Side-chain requirements of a minibinder against CheD

The target is a probable chemoreceptor glutamine deamidase, CheD, from Eubacteriales. The site considered here is formed mostly by loops, which present a mixture of aromatic, aliphatic and polar residues.

Target sequence: MNSCQLRPNHLALGSHEDIFIVRALGSGIVVCLYDEALKTGGMAYTLFPDSRKAKESNPEDRLKYVDTALEALLEGLLEKGARLERLWAKVIGGAKIFRFADKLENGDIGKQNIEAARRWLREKAIPIKAEDTGDSFGRTVYFYLKTGKAEISAVNNYKYNL

The starting design is a 65-residue minibinder that meets this site with its first and second helices: HLTPAENRIRIADSVDMARQFLAFLDYNGPGPGEAQRLIDRHLELVRRAFPDNPELIREVEKVFQ

In silico complex, binder last:
Amino acid sequence: MNSCQLRPNHLALGSHEDIFIVRALGSGIVVCLYDEALKTGGMAYTLFPDSRKAKESNPEDRLKYVDTALEALLEGLLEKGARLERLWAKVIGGAKIFRFADKLENGDIGKQNIEAARRWLREKAIPIKAEDTGDSFGRTVYFYLKTGKAEISAVNNYKYNL
Amino acid sequence: HLTPAENRIRIADSVDMARQFLAFLDYNGPGPGEAQRLIDRHLELVRRAFPDNPELIREVEKVFQ
Repeated sequence: MNSCQLRPNHLALGSHEDIFIVRALGSGIVVCLYDEALKTGGMAYTLFPDSRKAKESNPEDRLKYVDTALEALLEGLLEKGARLERLWAKVIGGAKIFRFADKLENGDIGKQNIEAARRWLREKAIPIKAEDTGDSFGRTVYFYLKTGKAEISAVNNYKYNL
Repeated sequence: HLTPAENRIRIADSVDMARQFLAFLDYNGPGPGEAQRLIDRHLELVRRAFPDNPELIREVEKVFQ
């Protein structure tokens, strides 16, 4: 049994007894891809929707952005023998956490992340099997590679949406 | 009432959220004055959310310097 907690802007690929964990998931997004025939999948955890809209000083990290992180995740799965036509997805996160910053151009980053994930998956024709997105609370996610099951719980009573 | 282990998790989660907020500010690119005002607002909200947890508040404050 191999468990791994993913940090923001990381991905992991696995199978068998692997368990991928994300804690304190706020406005970032987690996308799980799974090939049931191969019993192999992966998870990407990324904070921002689109590399082309970034104003930050270090935009080179593919894994910071939904579009480029999901492309990397798919590439890795295909290298492991997964087939695009067998993949399904689960999309988790995208909460509205930083309401006090709504004036910023990308103030509702959670909504943008959800939309970016949905758009990328649609363009790849990968069906979304389940979603648990939005709202204003954090999430903890366990993704079980043995089955493709995702378990999600609210993260304590802490909220930023004043 | 939190056990010490539960409190460590709460602190770690709050520190993680503060780091995510810094990344959010970097992504949006506000000027230094606006960035500092938003940091101060974040800290105010943390203090209101956890008024009886000074260790948590100190650990979050460290993220912002």

All structures and outcomes described here come from computation, and none has been measured. Each trial makes one swap in the template, the best design so far, and a swap is carried forward only if it improves the prediction.

The first trial, F24S, replaces a helix 1 phenylalanine that lies among target F48, F98, A101, L104, G107 and I109. In this binder, the swap is predicted to reduce binding. No reliable placement of the binder emerges, probably because a small, polar serine cannot fill this hydrophobic space.

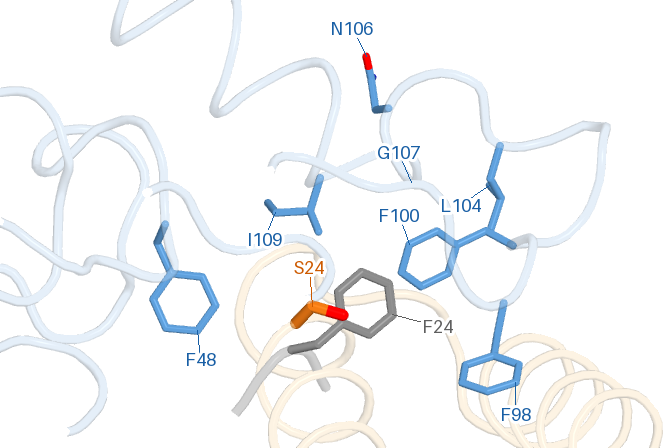
F24S beside target F48, F98, L104 and I109, with the old side chain in gray, the new one in orange and target residues in blue. In every panel, a dashed line is a polar contact in that particular model; only those that persist from model to model count as bonds in the text.

F21I alters a neighboring ring on helix 1, which rests against target F98 and F100. Predicted affinity is severely compromised, and the model finds no dependable pose. A β-branched isoleucine may be a poor substitute for a flat ring among aromatic partners.

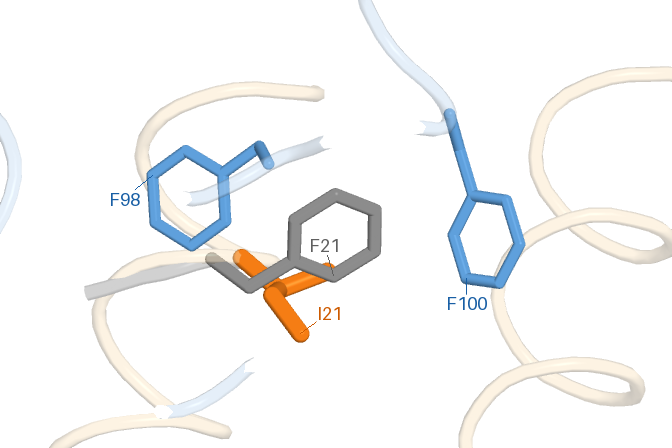
F21I with target F98 and F100.

D13Y replaces an aspartate that forms a salt bridge with target R23 and touches target A24. The binder is expected to hold the target about as tightly, so the template stands. The tyrosine meets target A24, V155 and Y158, which may offset the loss of the salt bridge and of binder M17's contacts with target F98 and Y160.

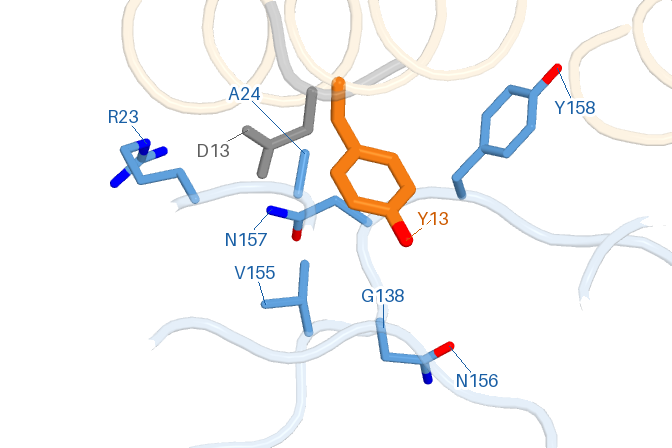
D13Y with target R23, A24, V155 and Y158.

F21A cuts the ring facing target F98 and F100 back to a methyl group. In this binder, it reduces predicted binding. Alanine keeps only the F98 contact, and the binder shifts, bringing its M17 and Q20 against target G26. Both swaps at position 21 suggest that the ring helps seat the helix.

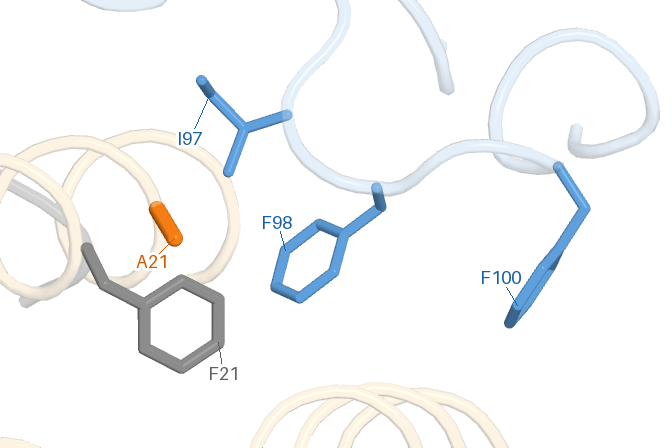
F21A with target I97, F98 and F100.

Y27L replaces a tyrosine late in helix 1 that spans target F48, P49, A54, Y65, N106 and I109. Computed affinity falls sharply, and the binder's placement becomes uncertain. Leucine presumably lacks the reach and flat face needed to cover this patch.

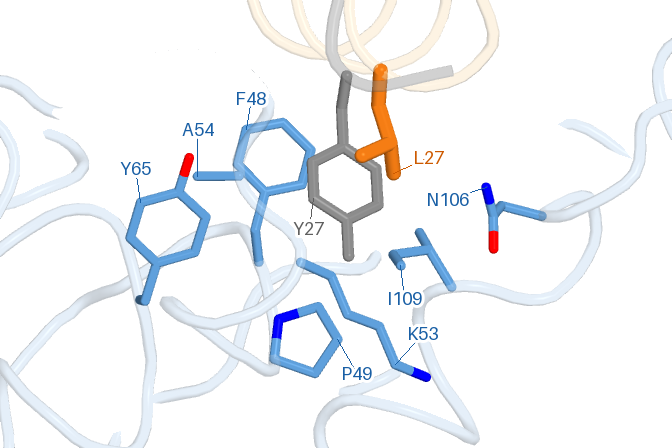
Y27L with target F48, P49, Y65, N106 and I109.

On helix 2, H42Y changes a histidine lying against target F100 and Y160. The model has the binder holding the target more tightly, and Y42 enters the template. The tyrosine contacts target F98 and F100, suggesting that a larger, less polar ring suits these phenylalanines.

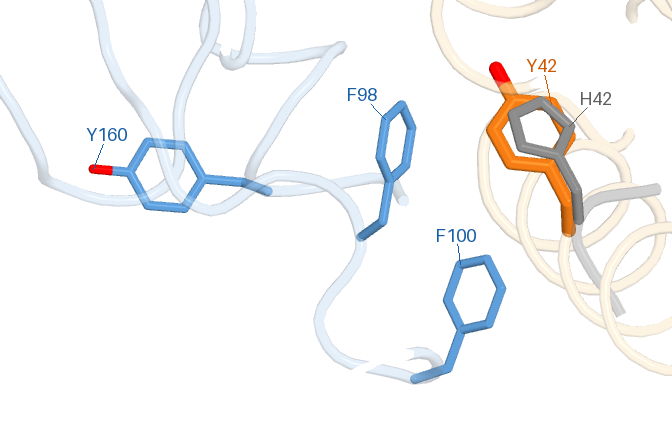
H42Y with target F98, F100 and Y160.

A49K replaces a helix 2 alanine that, in this template, touches the target's terminal L162. The swap boosts predicted binding and is kept alongside Y42. The lysine makes no persistent contact with the target, so the contacts leave the gain unexplained.

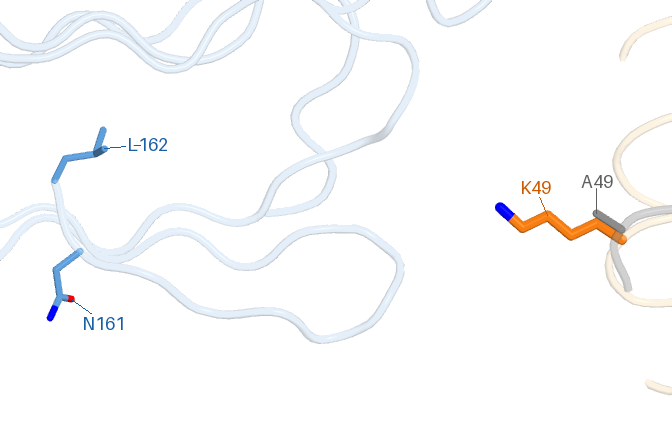
A49K with target N161 and L162.

Y42H restores histidine where tyrosine now meets target F98 and F100. Predicted affinity is compromised, and the template keeps Y42. Histidine touches only target F100, supporting the inference that reaching F98 as well is the tyrosine's advantage.

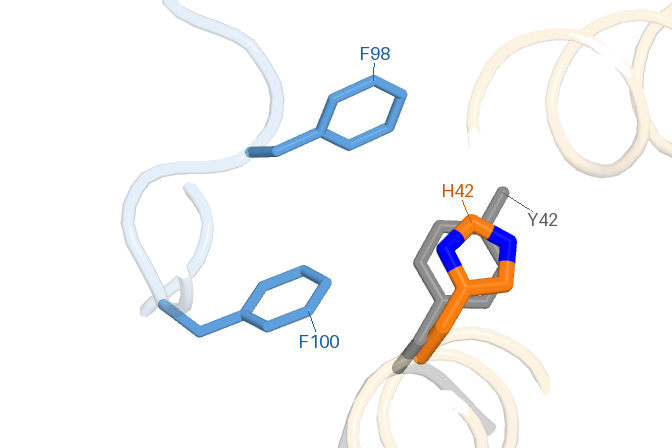
Y42H with target F98 and F100.

L25R changes a helix 1 leucine that only grazes target L104. The binder is expected to bind far less tightly, and no trustworthy pose is found. So slight a contact hardly explains the loss, although a charge here might disturb the binder's own packing.

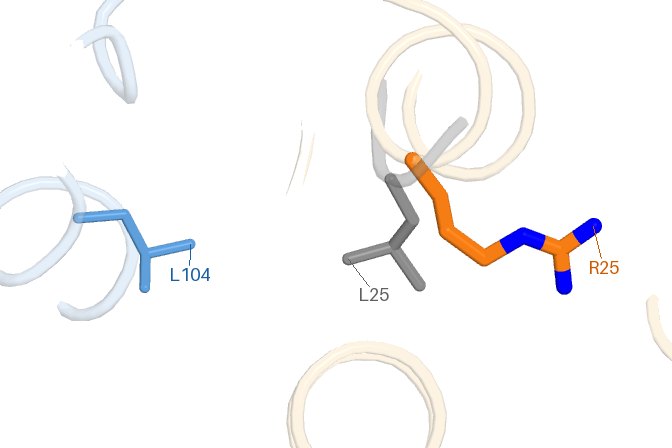
L25R with target L104.

L38E introduces a carboxylate on helix 2, where leucine sits against target F100, A101 and L104. In this binder, it greatly reduces predicted binding. The glutamate still touches target F100 and forms a salt bridge with target K103, but the pose moves and binder F24 loses target F98. The ion pair apparently cannot repay the disrupted hydrophobic packing.

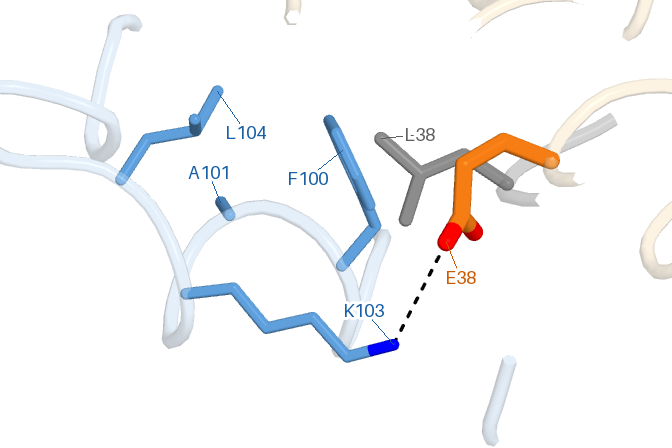
L38E with target F100, A101, K103 and L104.

A23L enlarges a helix 1 alanine that abuts target F48. Modelled affinity is heavily compromised. The leucine reaches target L47 as well as F48, while binder Y27 loses a contact with target K53. These changes do not readily explain so large a drop, though the helix may lie too close to the target here to accept extra bulk.

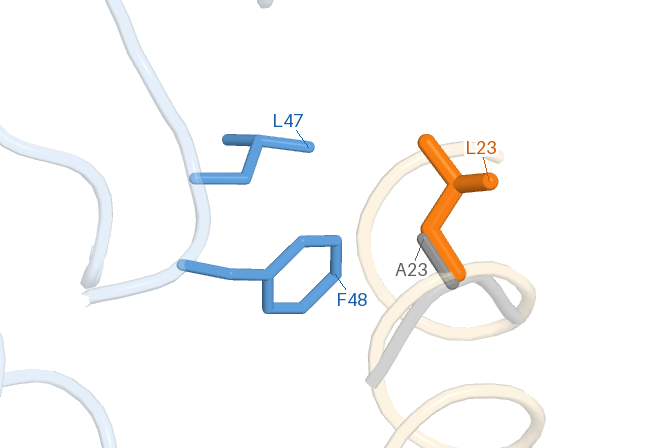
A23L with target L47 and F48.

L38Q puts a neutral amide in place of the leucine facing target F100, A101 and L104. By the prediction, the binder holds the target less tightly. Glutamine only brushes F100 and A101. Taken with the glutamate result, this suggests that the patch disfavors polar groups, and a negative charge still more.

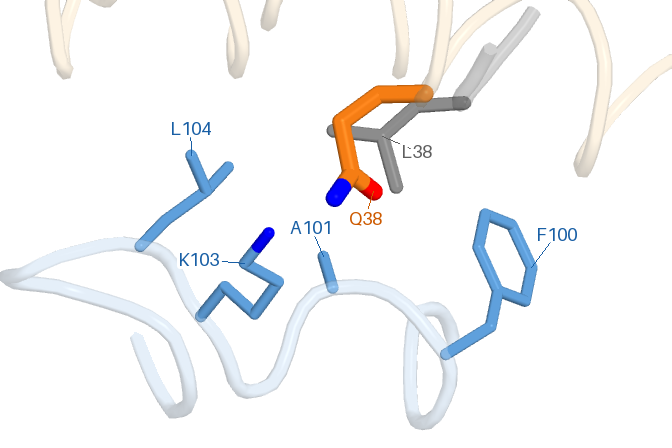
L38Q with target F100, A101, K103 and L104.

N28Y replaces a helix 1 asparagine that touches target L104 and N106 and hydrogen-bonds to the N106 backbone. The swap reduces computed binding. Tyrosine lies against target L104 and E105 and gains a backbone hydrogen bond with target K55, but the bond to N106 disappears and binder F24 and Y27 both lose contacts. The compact amide probably fits this loop better.

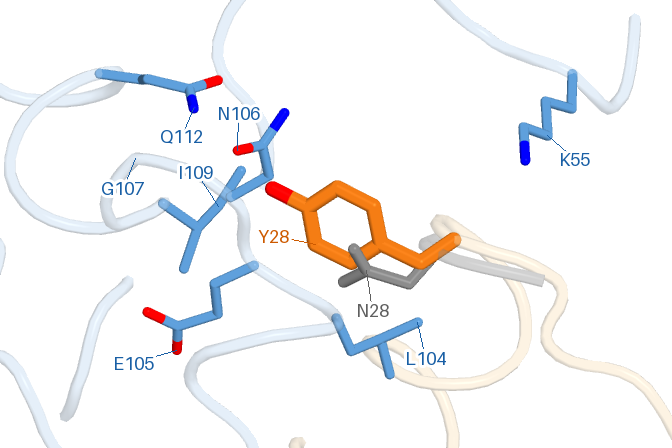
N28Y with target K55, L104, E105 and N106.

D16G removes a helix 1 aspartate that forms a salt bridge with target R7 in the current template. Predicted affinity declines. Glycine has no lasting contact with the target, and its flexibility may add a less stable helix to the cost of the lost ion pair.

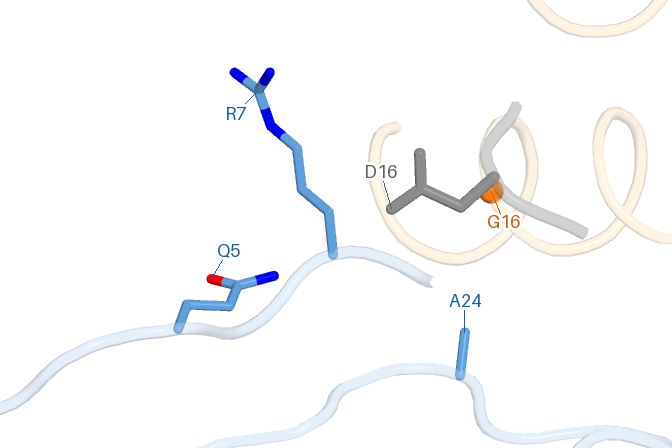
D16G with target Q5, R7 and A24.

M17Y exchanges a helix 1 methionine that now lies against target A24, G26 and F98. The binder is predicted to bind more tightly, and Y17 joins Y42 and K49 in the template. The tyrosine settles against target A24 and I97, while binder Q20 loses its hydrogen bond to target Y45. A rigid ring may fill the space between these loops better than a flexible chain.

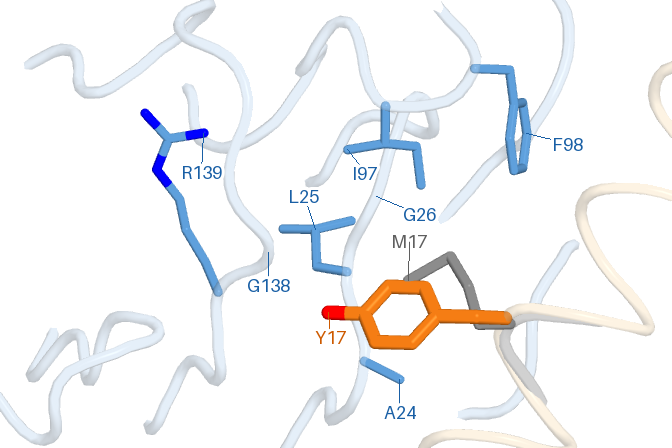
M17Y with target A24, G26, I97 and F98.

Y17R replaces that ring, between target A24 and I97, with a long, positively charged side chain. In this binder, the swap sharply reduces predicted binding. Arginine hydrogen-bonds to the backbone of target A24 and touches target F98, and the bond from binder Q20 to target Y45 returns. These additions seem unable to replace the ring's packing against I97.

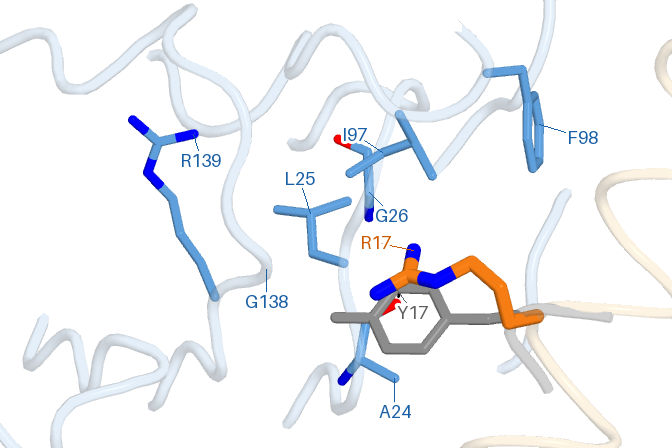
Y17R with target A24, I97, F98 and R139.

A12E changes a helix 1 alanine with no regular target contact. Computed affinity is essentially unaltered, and the template keeps alanine. Glutamate finds no partner either, as would be expected of a position outside the interface.

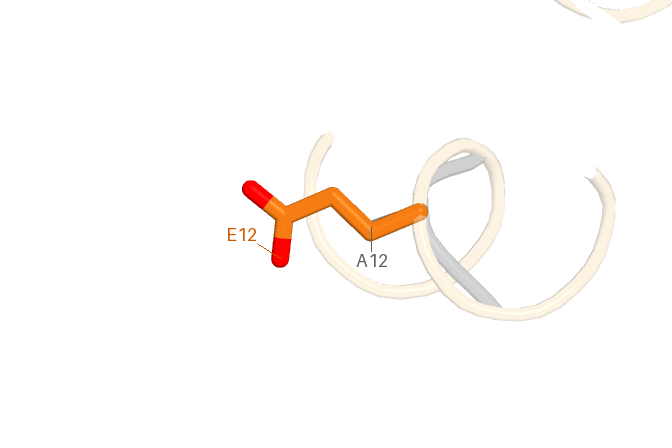
A12E, with no target residue near enough to be drawn.

Y27R replaces the tyrosine that now rests on target F48, N106 and I109. The binder is expected to hold the target much less tightly. Arginine retains only F48, and binder A23 loses its own contact with that residue. As with leucine here, the likely deficit is the broad aromatic surface.

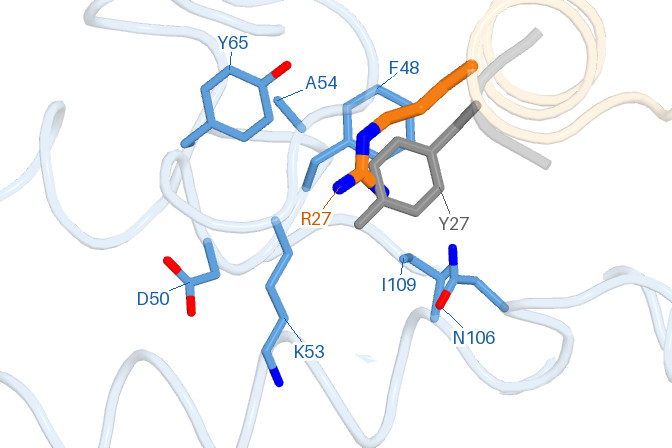
Y27R with target F48, N106 and I109.

Y17L substitutes a shorter, aliphatic side chain for the ring touching target A24 and I97. In this binder, it greatly reduces modelled binding. Leucine touches only target F98, and although binder Q20 regains its bond to target Y45, binder D16 loses its salt bridge to target R7. Hydrophobicity alone appears insufficient at this position.

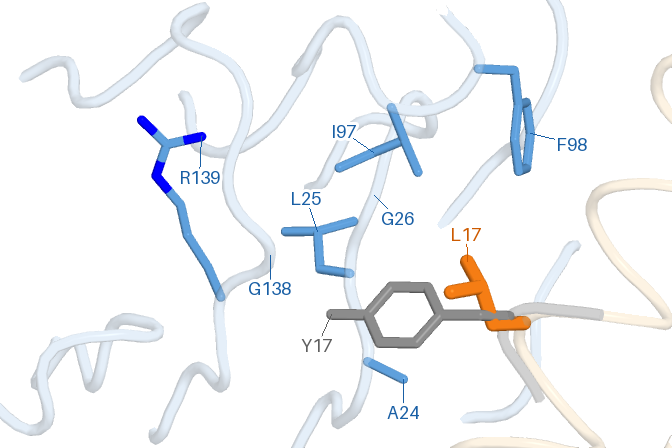
Y17L with target A24, I97 and F98.

The best design overall carries M17Y, H42Y and A49K. It is predicted to bind far better than the starting design, and its interface is modelled with confidence.

Final sequence: HLTPAENRIRIADSVDYARQFLAFLDYNGPGPGEAQRLIDRYLELVRRKFPDNPELIREVEKVFQ

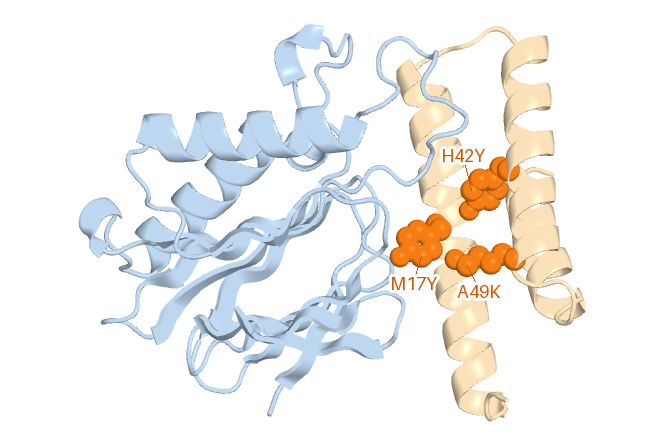
The final complex, with the target in pale blue, the binder in pale orange and the side chains changed by M17Y, H42Y and A49K as orange spheres.

Against this target, the predictions favor an aromatic face along the binder's first helix. Y17 reaches target A24 and I97, F21 meets target F98 and F100, F24 lies among target F98, A101, L104 and I109, and Y27 covers target F48, N106 and I109. The second helix complements this face around target F100, preferably with a nonpolar leucine at position 38 and tyrosine rather than histidine at 42. Around these residues, the favored binder keeps a small alanine at 23, an aspartate at 16 to pair with target R7, and an asparagine at 28 to bond with the backbone of target N106. Lysine is favored at 49 for reasons the contacts do not reveal, while positions 12 and 13 each tolerate the one swap tried.

The predictions disfavor trading the interface rings for small, aliphatic or charged side chains, adding bulk at binder positions 23 or 28, and placing glycine at 16, arginine at 25 or a polar group at 38. In these models, a new salt bridge or hydrogen bond does not make up for disturbing the binder's fit against the target's hydrophobic loops.